The starting design is a nanobody (VHH) modelled against a sulfurtransferase from a Gammaproteobacteria bacterium, possibly a single domain of that protein. Because the structures are computed, every effect on binding described here is a prediction, not a measurement.

Target sequence: MLNHDKGLELNSKGYLINFAAWNKDFALQMAKEHSLELTECHWLIINFLRDYYLEFGIAPDAREIIKKLGKTIVSDMPCSKKRLESLFSNGGCKLACKIAGLPDCHCRGV

Starting nanobody: QVQLVESGGGLVQAGGSLKVSCAASGRTLSAYSMAWFRQAPGKEREFVSGIGLFRSPEYADSVKGRFTISRDNTKNTVSLQMDSLKPEDTAVYYCAARIPGGGGLDRPEDFDYWGQGTQVTVSS

A model of the two together, with the target as the first chain:
Amino acid sequence: MLNHDKGLELNSKGYLINFAAWNKDFALQMAKEHSLELTECHWLIINFLRDYYLEFGIAPDAREIIKKLGKTIVSDMPCSKKRLESLFSNGGCKLACKIAGLPDCHCRGV
Amino acid sequence: QVQLVESGGGLVQAGGSLKVSCAASGRTLSAYSMAWFRQAPGKEREFVSGIGLFRSPEYADSVKGRFTISRDNTKNTVSLQMDSLKPEDTAVYYCAARIPGGGGLDRPEDFDYWGQGTQVTVSS
Repeated sequence: MLNHDKGLELNSKGYLINFAAWNKDFALQMAKEHSLELTECHWLIINFLRDYYLEFGIAPDAREIIKKLGKTIVSDMPCSKKRLESLFSNGGCKLACKIAGLPDCHCRGV
Repeated sequence: QVQLVESGGGLVQAGGSLKVSCAASGRTLSAYSMAWFRQAPGKEREFVSGIGLFRSPEYADSVKGRFTISRDNTKNTVSLQMDSLKPEDTAVYYCAARIPGGGGLDRPEDFDYWGQGTQVTVSS
């Protein structure tokens, strides 16, 4: 269960208000509440989302995630470009932003 | 799993330069955030520099303008070029990598993988 006393309050849409308060336990609990087991591929996505938001101040959409993160994926990584595309074709972009602790998302249609 | 190995440490005179490198095996570093920490005898491990996927490199105030972090994805390495070295830079330098993070790159508890360290000694 999330602890609001530690700055982990969510807004009315379910997004983390304080980006900097995020931690690994928050991500695990959010995923668990949505019946999702976080794999190494999910953690790569989470790290990408958080670094992207820190740099640009906005959340990427699913195409941007697949394009830019996909360019960094090589054969020996715990994720493939095909796996990445599969994760977002199933409507997981908003959930990914929530688990990554972004304050919003720009996921079209997902 | 990621295994990290630092190299390039050594003895150098004050005012000199040294480059330490961190090589990874088991996984490619291109999707990881990376950082250098250092620990002098009797002191706590402290942040030196970090580099993420998109973020501009971060530097501790004590090393800004003297140290430069860089990433080479073709060699699967992260390097720290250390110029204008001072005796107070003497420490064991550790490379660290993470997937998840809680903001900046300066918290050691956010890093999942650590090298064994390389000694840098700056003589006066």

Numbering runs sequentially along each chain, without an antibody scheme. The nanobody sets all three CDR loops against a largely helical surface. In CDR1, Arg27 forms a salt bridge with target Glu40, Thr28 meets the target loop around Asp76, and Tyr32 rests on target Leu44. In CDR2, Leu53 and Phe54 lie against target Phe48 and Asp51, with Arg55 beside target Leu54 and Glu55. In CDR3, Ile99 and Pro100 contact target Trp43.

All edits are in the nanobody. Each design is made from, and compared with, the best one so far, called the parent sequence.

## Design 1: position 101

With p.Gly101Ile, predicted affinity decreases. The parent's Gly101 makes a backbone hydrogen bond to target Arg50, whereas the variant has no reliable placement on the target. Isoleucine branches close to the backbone and may restrict a CDR3 shape that glycine allows.

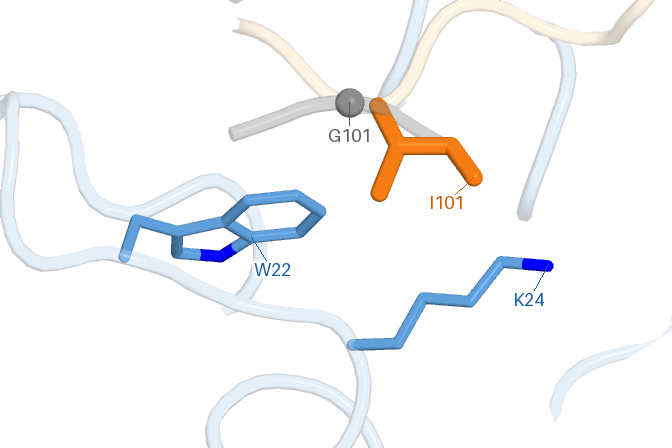
The p.Gly101Ile edit near target Trp22 and Lys24, with the old side chain gray, the new one orange and target residues blue. These views use one predicted model apiece and draw its polar contacts as dashes; the text goes by what most predictions agree on, which may be fewer bonds.

## Design 2: positions 32, 54 and 102

The modelled interface deteriorates with p.Tyr32Ile + p.Phe54Gln + p.Gly102Asp, and the docking becomes uncertain. In the parent, Tyr32 covers target Leu44, Gly102 only grazes the target, and Phe54 lies among target Phe48, Asp51, Tyr52, Glu55 and Phe56. Polar glutamine seems a poor match for that aromatic patch, though any of the edits could be responsible.

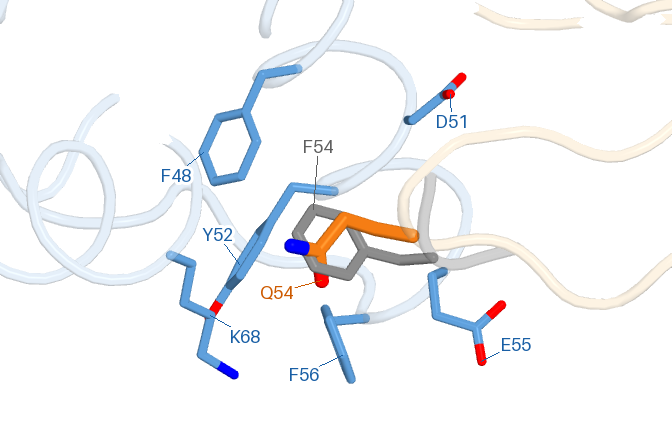
The p.Phe54Gln edit, laid onto the parent's pose, among target Phe48, Asp51, Tyr52, Glu55, Phe56 and Lys68.

## Design 3: positions 33 and 54

For p.Ser33Gly + p.Phe54Asn, predicted affinity decreases and no dependable pose emerges. Ser33 only brushes target Asn47 and Asp51 in the parent, while Phe54 is extensively packed. Trading that ring for a short amide is the likelier cause, but glycine may also loosen CDR1.

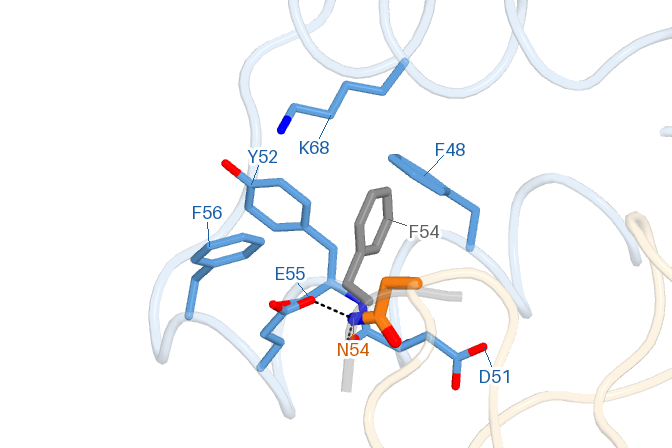
The p.Phe54Asn edit with target Phe48, Asp51, Tyr52, Glu55, Phe56 and Lys68.

## Design 4: positions 27 and 32

The pair p.Arg27His + p.Tyr32Leu leaves predicted affinity about unchanged. Arg27's salt bridge to target Glu40 and its packing on Pro78 give way to a glancing histidine contact with Glu40. Leu32 has no consistent partner, and the nanobody's Ser56 loses its backbone hydrogen bond to target Glu55. These losses do not explain the even outcome, but suggest that the contacts are dispensable here. The parent sequence stays.

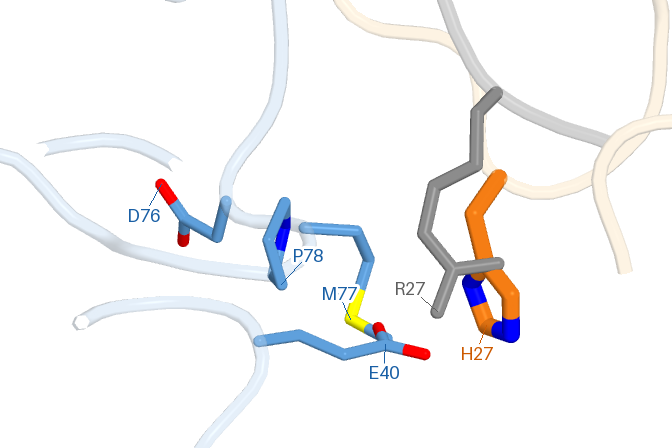
The p.Arg27His edit near target Glu40, Asp76, Met77 and Pro78.

## Design 5: positions 28 and 53

Under p.Thr28Asn + p.Leu53Phe, the modelled interface deteriorates, leaving the nanobody's position unresolved. The parent's Thr28 hydrogen-bonds to target Asp76 and touches Val74 and Met77, while its Leu53 fits against target Phe48 and Asp51. Asparagine lacks threonine's methyl group and phenylalanine needs more room than leucine, so either could disturb the fit.

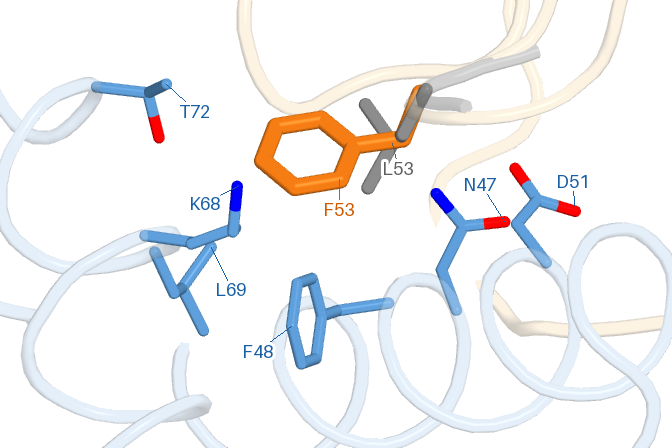
The p.Leu53Phe edit with target Asn47, Phe48, Asp51, Lys68, Leu69 and Thr72.

## Design 6: positions 32 and 101

Predicted affinity decreases with p.Tyr32Gly + p.Gly101Lys. The model no longer settles on a pose, so neither Tyr32's packing on target Leu44 nor Gly101's backbone bond to target Arg50 has a clear replacement. Lysine might be unwelcome near that positive arginine, but its effect cannot be separated from the loss of tyrosine.

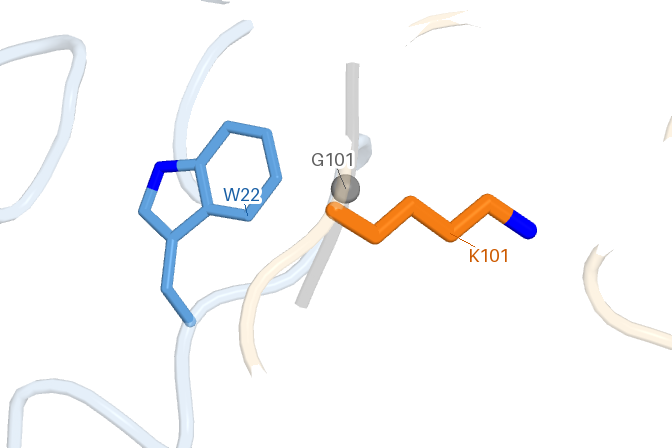
The p.Gly101Lys edit near target Trp22.

## Design 7: position 100

With p.Pro100Arg, predicted affinity increases. Proline contacts target Trp22, Lys24 and Trp43, and arginine keeps only Trp43, whose ring suits a long side chain ending in a flat, positive group. Elsewhere, the nanobody's Arg98 gains a salt bridge to target Asp51, while its Ser30 and Ser56 lose hydrogen bonds to target Thr72 and Glu55. Removing proline's backbone constraint may let CDR3 settle differently. This design becomes the parent sequence.

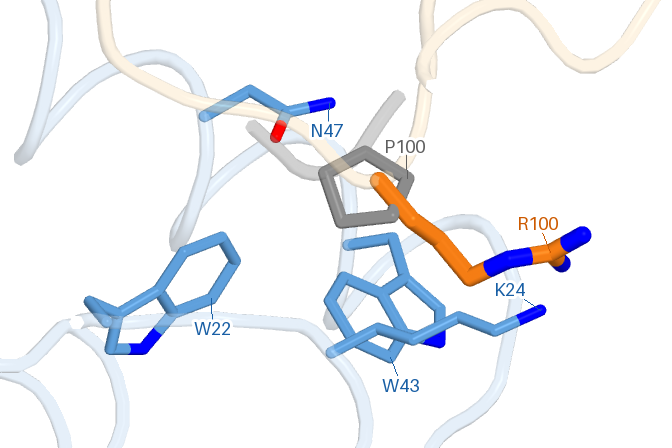
The p.Pro100Arg edit with target Trp22, Lys24, Trp43 and Asn47.

## Design 8: position 101

The single edit p.Gly101Leu makes the modelled interface deteriorate sharply. In this parent, the Gly101 backbone bonds to target Asn47; with leucine, no trustworthy arrangement is found. The loop, as it sits in this sequence, may not accommodate the added bulk.

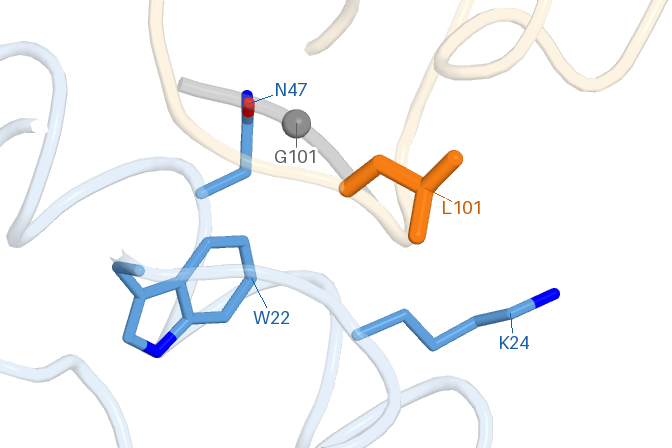
The p.Gly101Leu edit near target Trp22, Lys24 and Asn47.

## Design 9: position 100

Predicted affinity decreases greatly with p.Arg100Asn. Arginine lies against target Trp43, whereas the asparagine variant cannot be placed with confidence. Both proline and arginine offer a run of carbon atoms to the tryptophan ring, and short, polar asparagine probably offers too little.

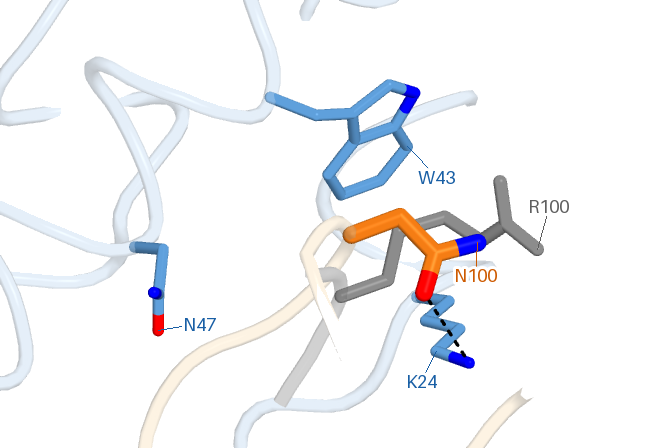
The p.Arg100Asn edit with target Lys24, Trp43 and Asn47.

## Design 10: positions 31, 54 and 98

Combining p.Ala31Ile + p.Phe54Asn + p.Arg98Lys, the modelled interface deteriorates severely and the pose becomes unreliable. Ala31 only skims target Leu44 and Thr72 in the parent, Phe54 occupies the aromatic patch, and Arg98 pairs with target Asp51. Lysine preserves the charge, so losing the ring is again a plausible cause, though it is not isolated.

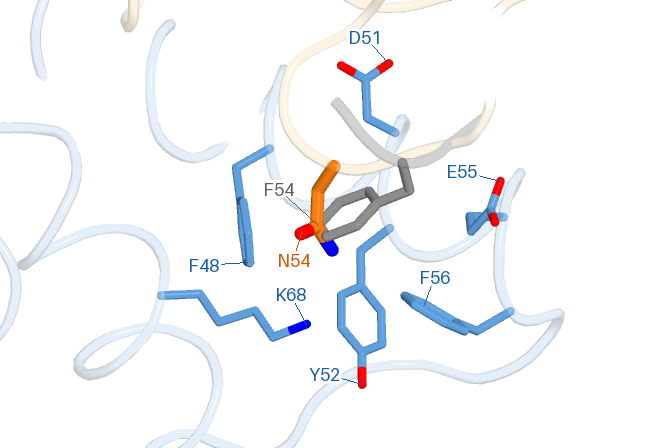
The p.Phe54Asn edit among target Phe48, Asp51, Tyr52, Glu55, Phe56 and Lys68.

## Design 11: positions 26, 32 and 53

With p.Gly26Gln + p.Tyr32Lys + p.Leu53Val, predicted affinity decreases steeply, and no credible docking remains. The parent's Gly26 hardly meets target Asp76, but its Tyr32 and Leu53 cover target Leu44 and Phe48, respectively. A charge beside the leucine and a shorter reach toward the phenylalanine could both weaken hydrophobic packing.

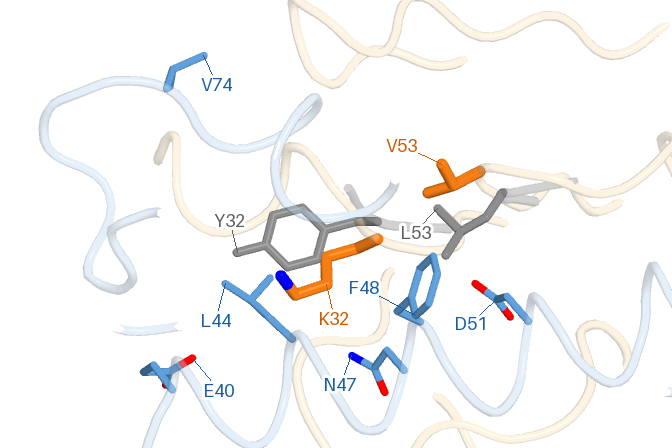
The p.Tyr32Lys + p.Leu53Val edits with target Glu40, Leu44, Asn47, Phe48, Asp51 and Val74.

## Design 12: positions 26, 32 and 99

The set p.Gly26Tyr + p.Tyr32Arg + p.Ile99Tyr makes the modelled interface deteriorate markedly. Beforehand, Ile99 rests on target Glu40 and bonds through its backbone to Asn47, Tyr32 lies on target Leu44, and Gly26 is peripheral. Afterwards the pose is too uncertain to read. Added bulk or the new charge may interfere, but the cause is unresolved.

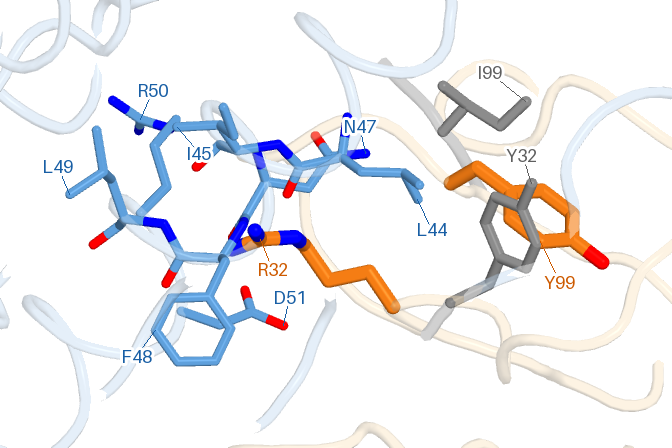
The p.Tyr32Arg + p.Ile99Tyr edits, laid onto the parent's pose, with target Leu44, Ile45, Asn47, Phe48, Leu49, Arg50 and Asp51.

## Design 13: positions 31 and 52

With p.Ala31Leu + p.Gly52Tyr, predicted affinity increases greatly. Both small residues only grazed the target. Now Leu31 nestles against target Leu44 and Leu69, a natural hydrophobic match, and the nanobody's Tyr52 lies against target Asp51.

The bonding around that aspartate reorganizes. It gains hydrogen bonds from the backbones of nanobody Phe54 and Arg55, and loses its links to Ser33 and Arg98. The nanobody's Ile99 also gives up its backbone bond to target Asn47. Filling unused space plausibly explains the gain, though neither edit can be credited alone. Both pass into the parent sequence.

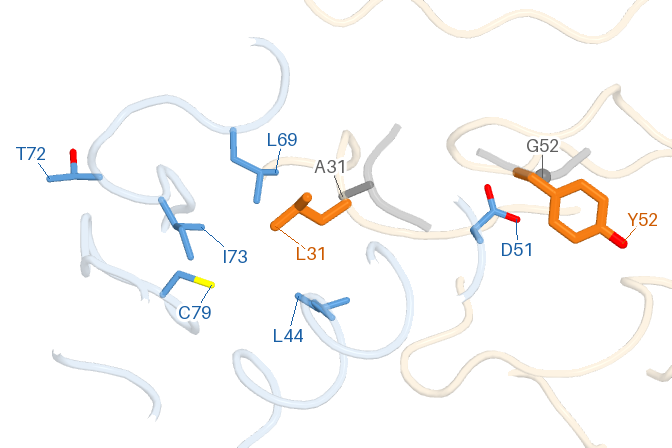
The p.Ala31Leu + p.Gly52Tyr edits with target Leu44, Asp51, Leu69, Thr72, Ile73 and Cys79.

## Design 14: position 55

After p.Arg55Tyr, the modelled interface deteriorates substantially. Arg55 gives target Asp51 a salt bridge and a backbone hydrogen bond while lying along Leu54 and Glu55; tyrosine holds no lasting contact. The nanobody's Phe54 also loses its backbone bond to Asp51, and new CDR3 bonds to target Asn47 and Lys24 do not compensate. This acidic stretch appears to favor a flexible, positive side chain.

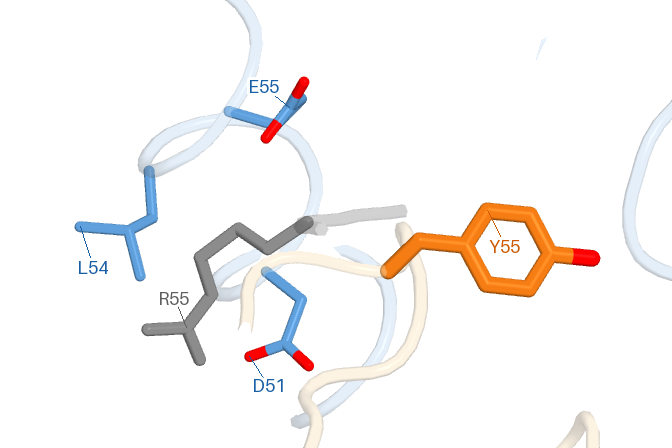
The p.Arg55Tyr edit with target Asp51, Leu54 and Glu55.

## Design 15: positions 54, 55 and 101

For p.Phe54Arg + p.Arg55Tyr + p.Gly101Lys, predicted affinity decreases sharply, with no well-defined pose. The edits remove Phe54's ring from the aromatic patch and Arg55's salt bridge to target Asp51, and add a charge where Gly101 passes close to target Lys24. Since p.Arg55Tyr is already costly alone, this says little about the other edits.

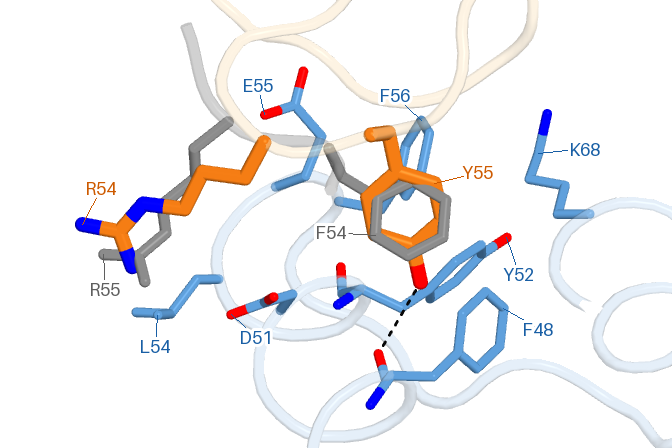
The p.Phe54Arg + p.Arg55Tyr edits with target Phe48, Asp51, Tyr52, Leu54, Glu55, Phe56 and Lys68.

## Design 16: position 54

With p.Phe54Trp, the modelled interface deteriorates greatly and the nanobody shifts. Tryptophan keeps target Phe48 and Asp51 and reaches Leu69, but abandons Tyr52, Glu55, Phe56 and Lys68, along with the backbone bond to Asp51. The nanobody's Tyr32 and Leu53 also lose contacts, although its Arg100 finds a salt bridge to target Glu40. Aromatic character alone seems insufficient: the ring's size and shape must fit too.

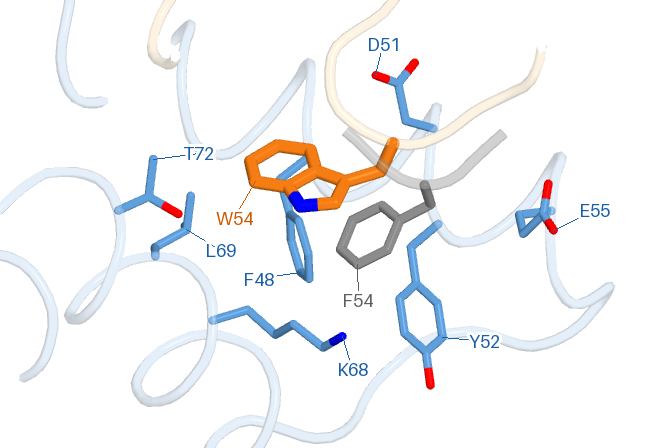
The p.Phe54Trp edit with target Phe48, Asp51, Tyr52, Glu55, Lys68, Leu69 and Thr72.

## Design 17: position 53

On its own, p.Leu53Phe brings a large decrease in predicted affinity. The ring retains leucine's contact with target Phe48 and adds Thr72, but the pose moves. CDR1 gains some contacts and loses others, and nanobody positions 53 and 54 both lose their backbone bonds to target Asp51. The larger side chain probably pushes CDR2 out of bonding position.

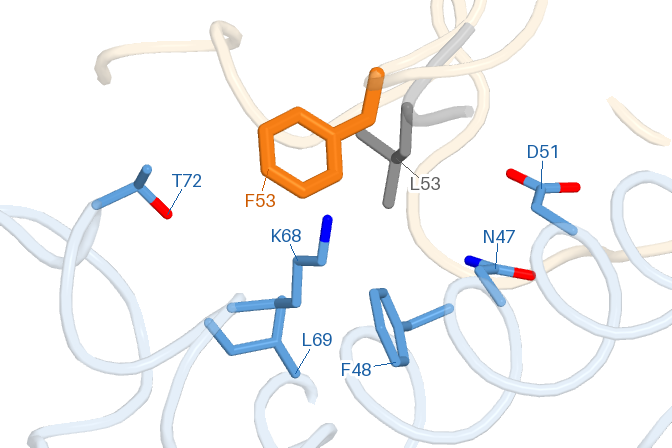
The p.Leu53Phe edit among target Asn47, Phe48, Asp51, Lys68, Leu69 and Thr72.

## Design 18: positions 28 and 33

The modelled interface deteriorates considerably with p.Thr28Ser + p.Ser33Pro. Local contacts do not explain this: Ser28 gains a backbone bond to target Asp76, and Pro33, like serine, only brushes target Asn47. The cost may lie farther away, where, despite some new contacts, nanobody Tyr32 loses its hydrogen bond to target Glu40, Leu53 leaves target Phe48, and Arg55 loses its backbone bond to target Asp51.

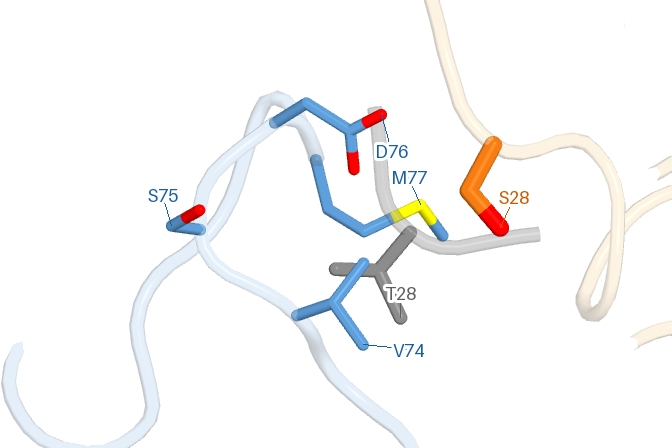
The p.Thr28Ser edit near target Val74, Ser75, Asp76 and Met77.

## Design 19: positions 33, 98 and 101

With p.Ser33Pro + p.Arg98Met + p.Gly101Leu, predicted affinity increases. Leu101 lies against target Asn47 and bonds to it through the backbone, where glycine made only fleeting contact. Pro33 and Met98 just touch Asn47, and the replaced Arg98 had no stable target partner in this parent. Nanobody Ile99 and Arg100 gain backbone bonds to target Asn47 and Lys24, respectively, and Leu53 adds packing on target Asp51.

Leu101 and Pro33 each appeared in designs that fared much worse, so their value seems to depend on the surrounding sequence. All three edits are kept, with none individually credited.

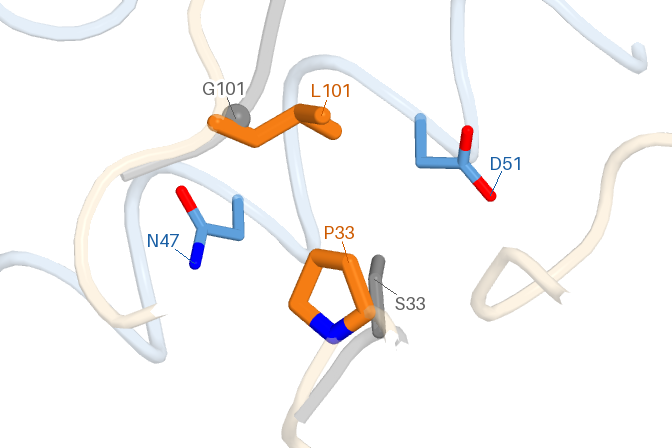
The p.Gly101Leu + p.Ser33Pro edits with target Asn47 and Asp51.

## The resulting nanobody

The best design overall carries p.Ala31Leu + p.Ser33Pro + p.Gly52Tyr + p.Arg98Met + p.Pro100Arg + p.Gly101Leu. Its interface is confidently modelled, and its predicted affinity is far above that of the start.

Final nanobody: QVQLVESGGGLVQAGGSLKVSCAASGRTLSLYPMAWFRQAPGKEREFVSGIYLFRSPEYADSVKGRFTISRDNTKNTVSLQMDSLKPEDTAVYYCAAMIRLGGGLDRPEDFDYWGQGTQVTVSS

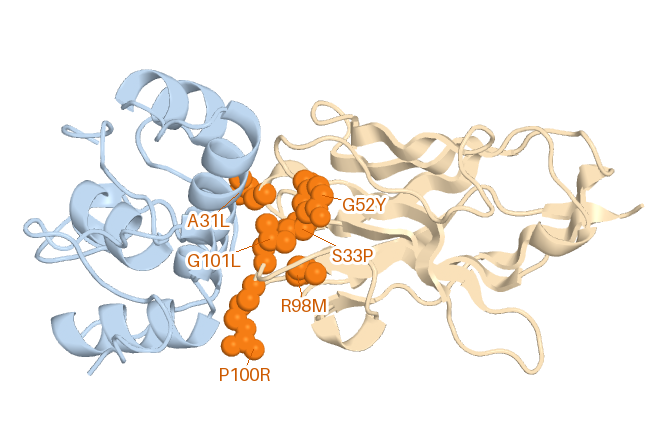
The whole final complex, with the target pale blue, the nanobody pale orange and side chains that differ from the start as orange spheres.

## What this target wants from a binder

The predictions favor a CDR2 fitted closely around target Asp51, with backbone hydrogen bonds from nanobody positions 53 to 55. Leucine at 53 and phenylalanine at 54 suit target Phe48 and its neighbors, and arginine at 55 supplies the salt bridge. Tyrosine at 52 is favored together with leucine at 31, which covers the hydrophobic surface at target Leu44.

In CDR3, the models favor arginine at 100 against target Trp43, and backbone bonds to target Asn47 and Lys24. Leucine at 101 is favored only in the later sequence, alongside Pro33 and Met98. Nanobody Arg27, Tyr32 and Tyr113 surround target Glu40, although the first two could be replaced together at little predicted cost in the starting design.

The clearest things to avoid are larger rings at 53 or 54, tyrosine at 55 and asparagine at 100. Polar replacements at 54 also fare poorly, though only tested alongside other edits. Overall, the predictions favor filling space beside lightly engaged residues while preserving the CDR2 fit, and reassessing each edit when the sequence around it changes.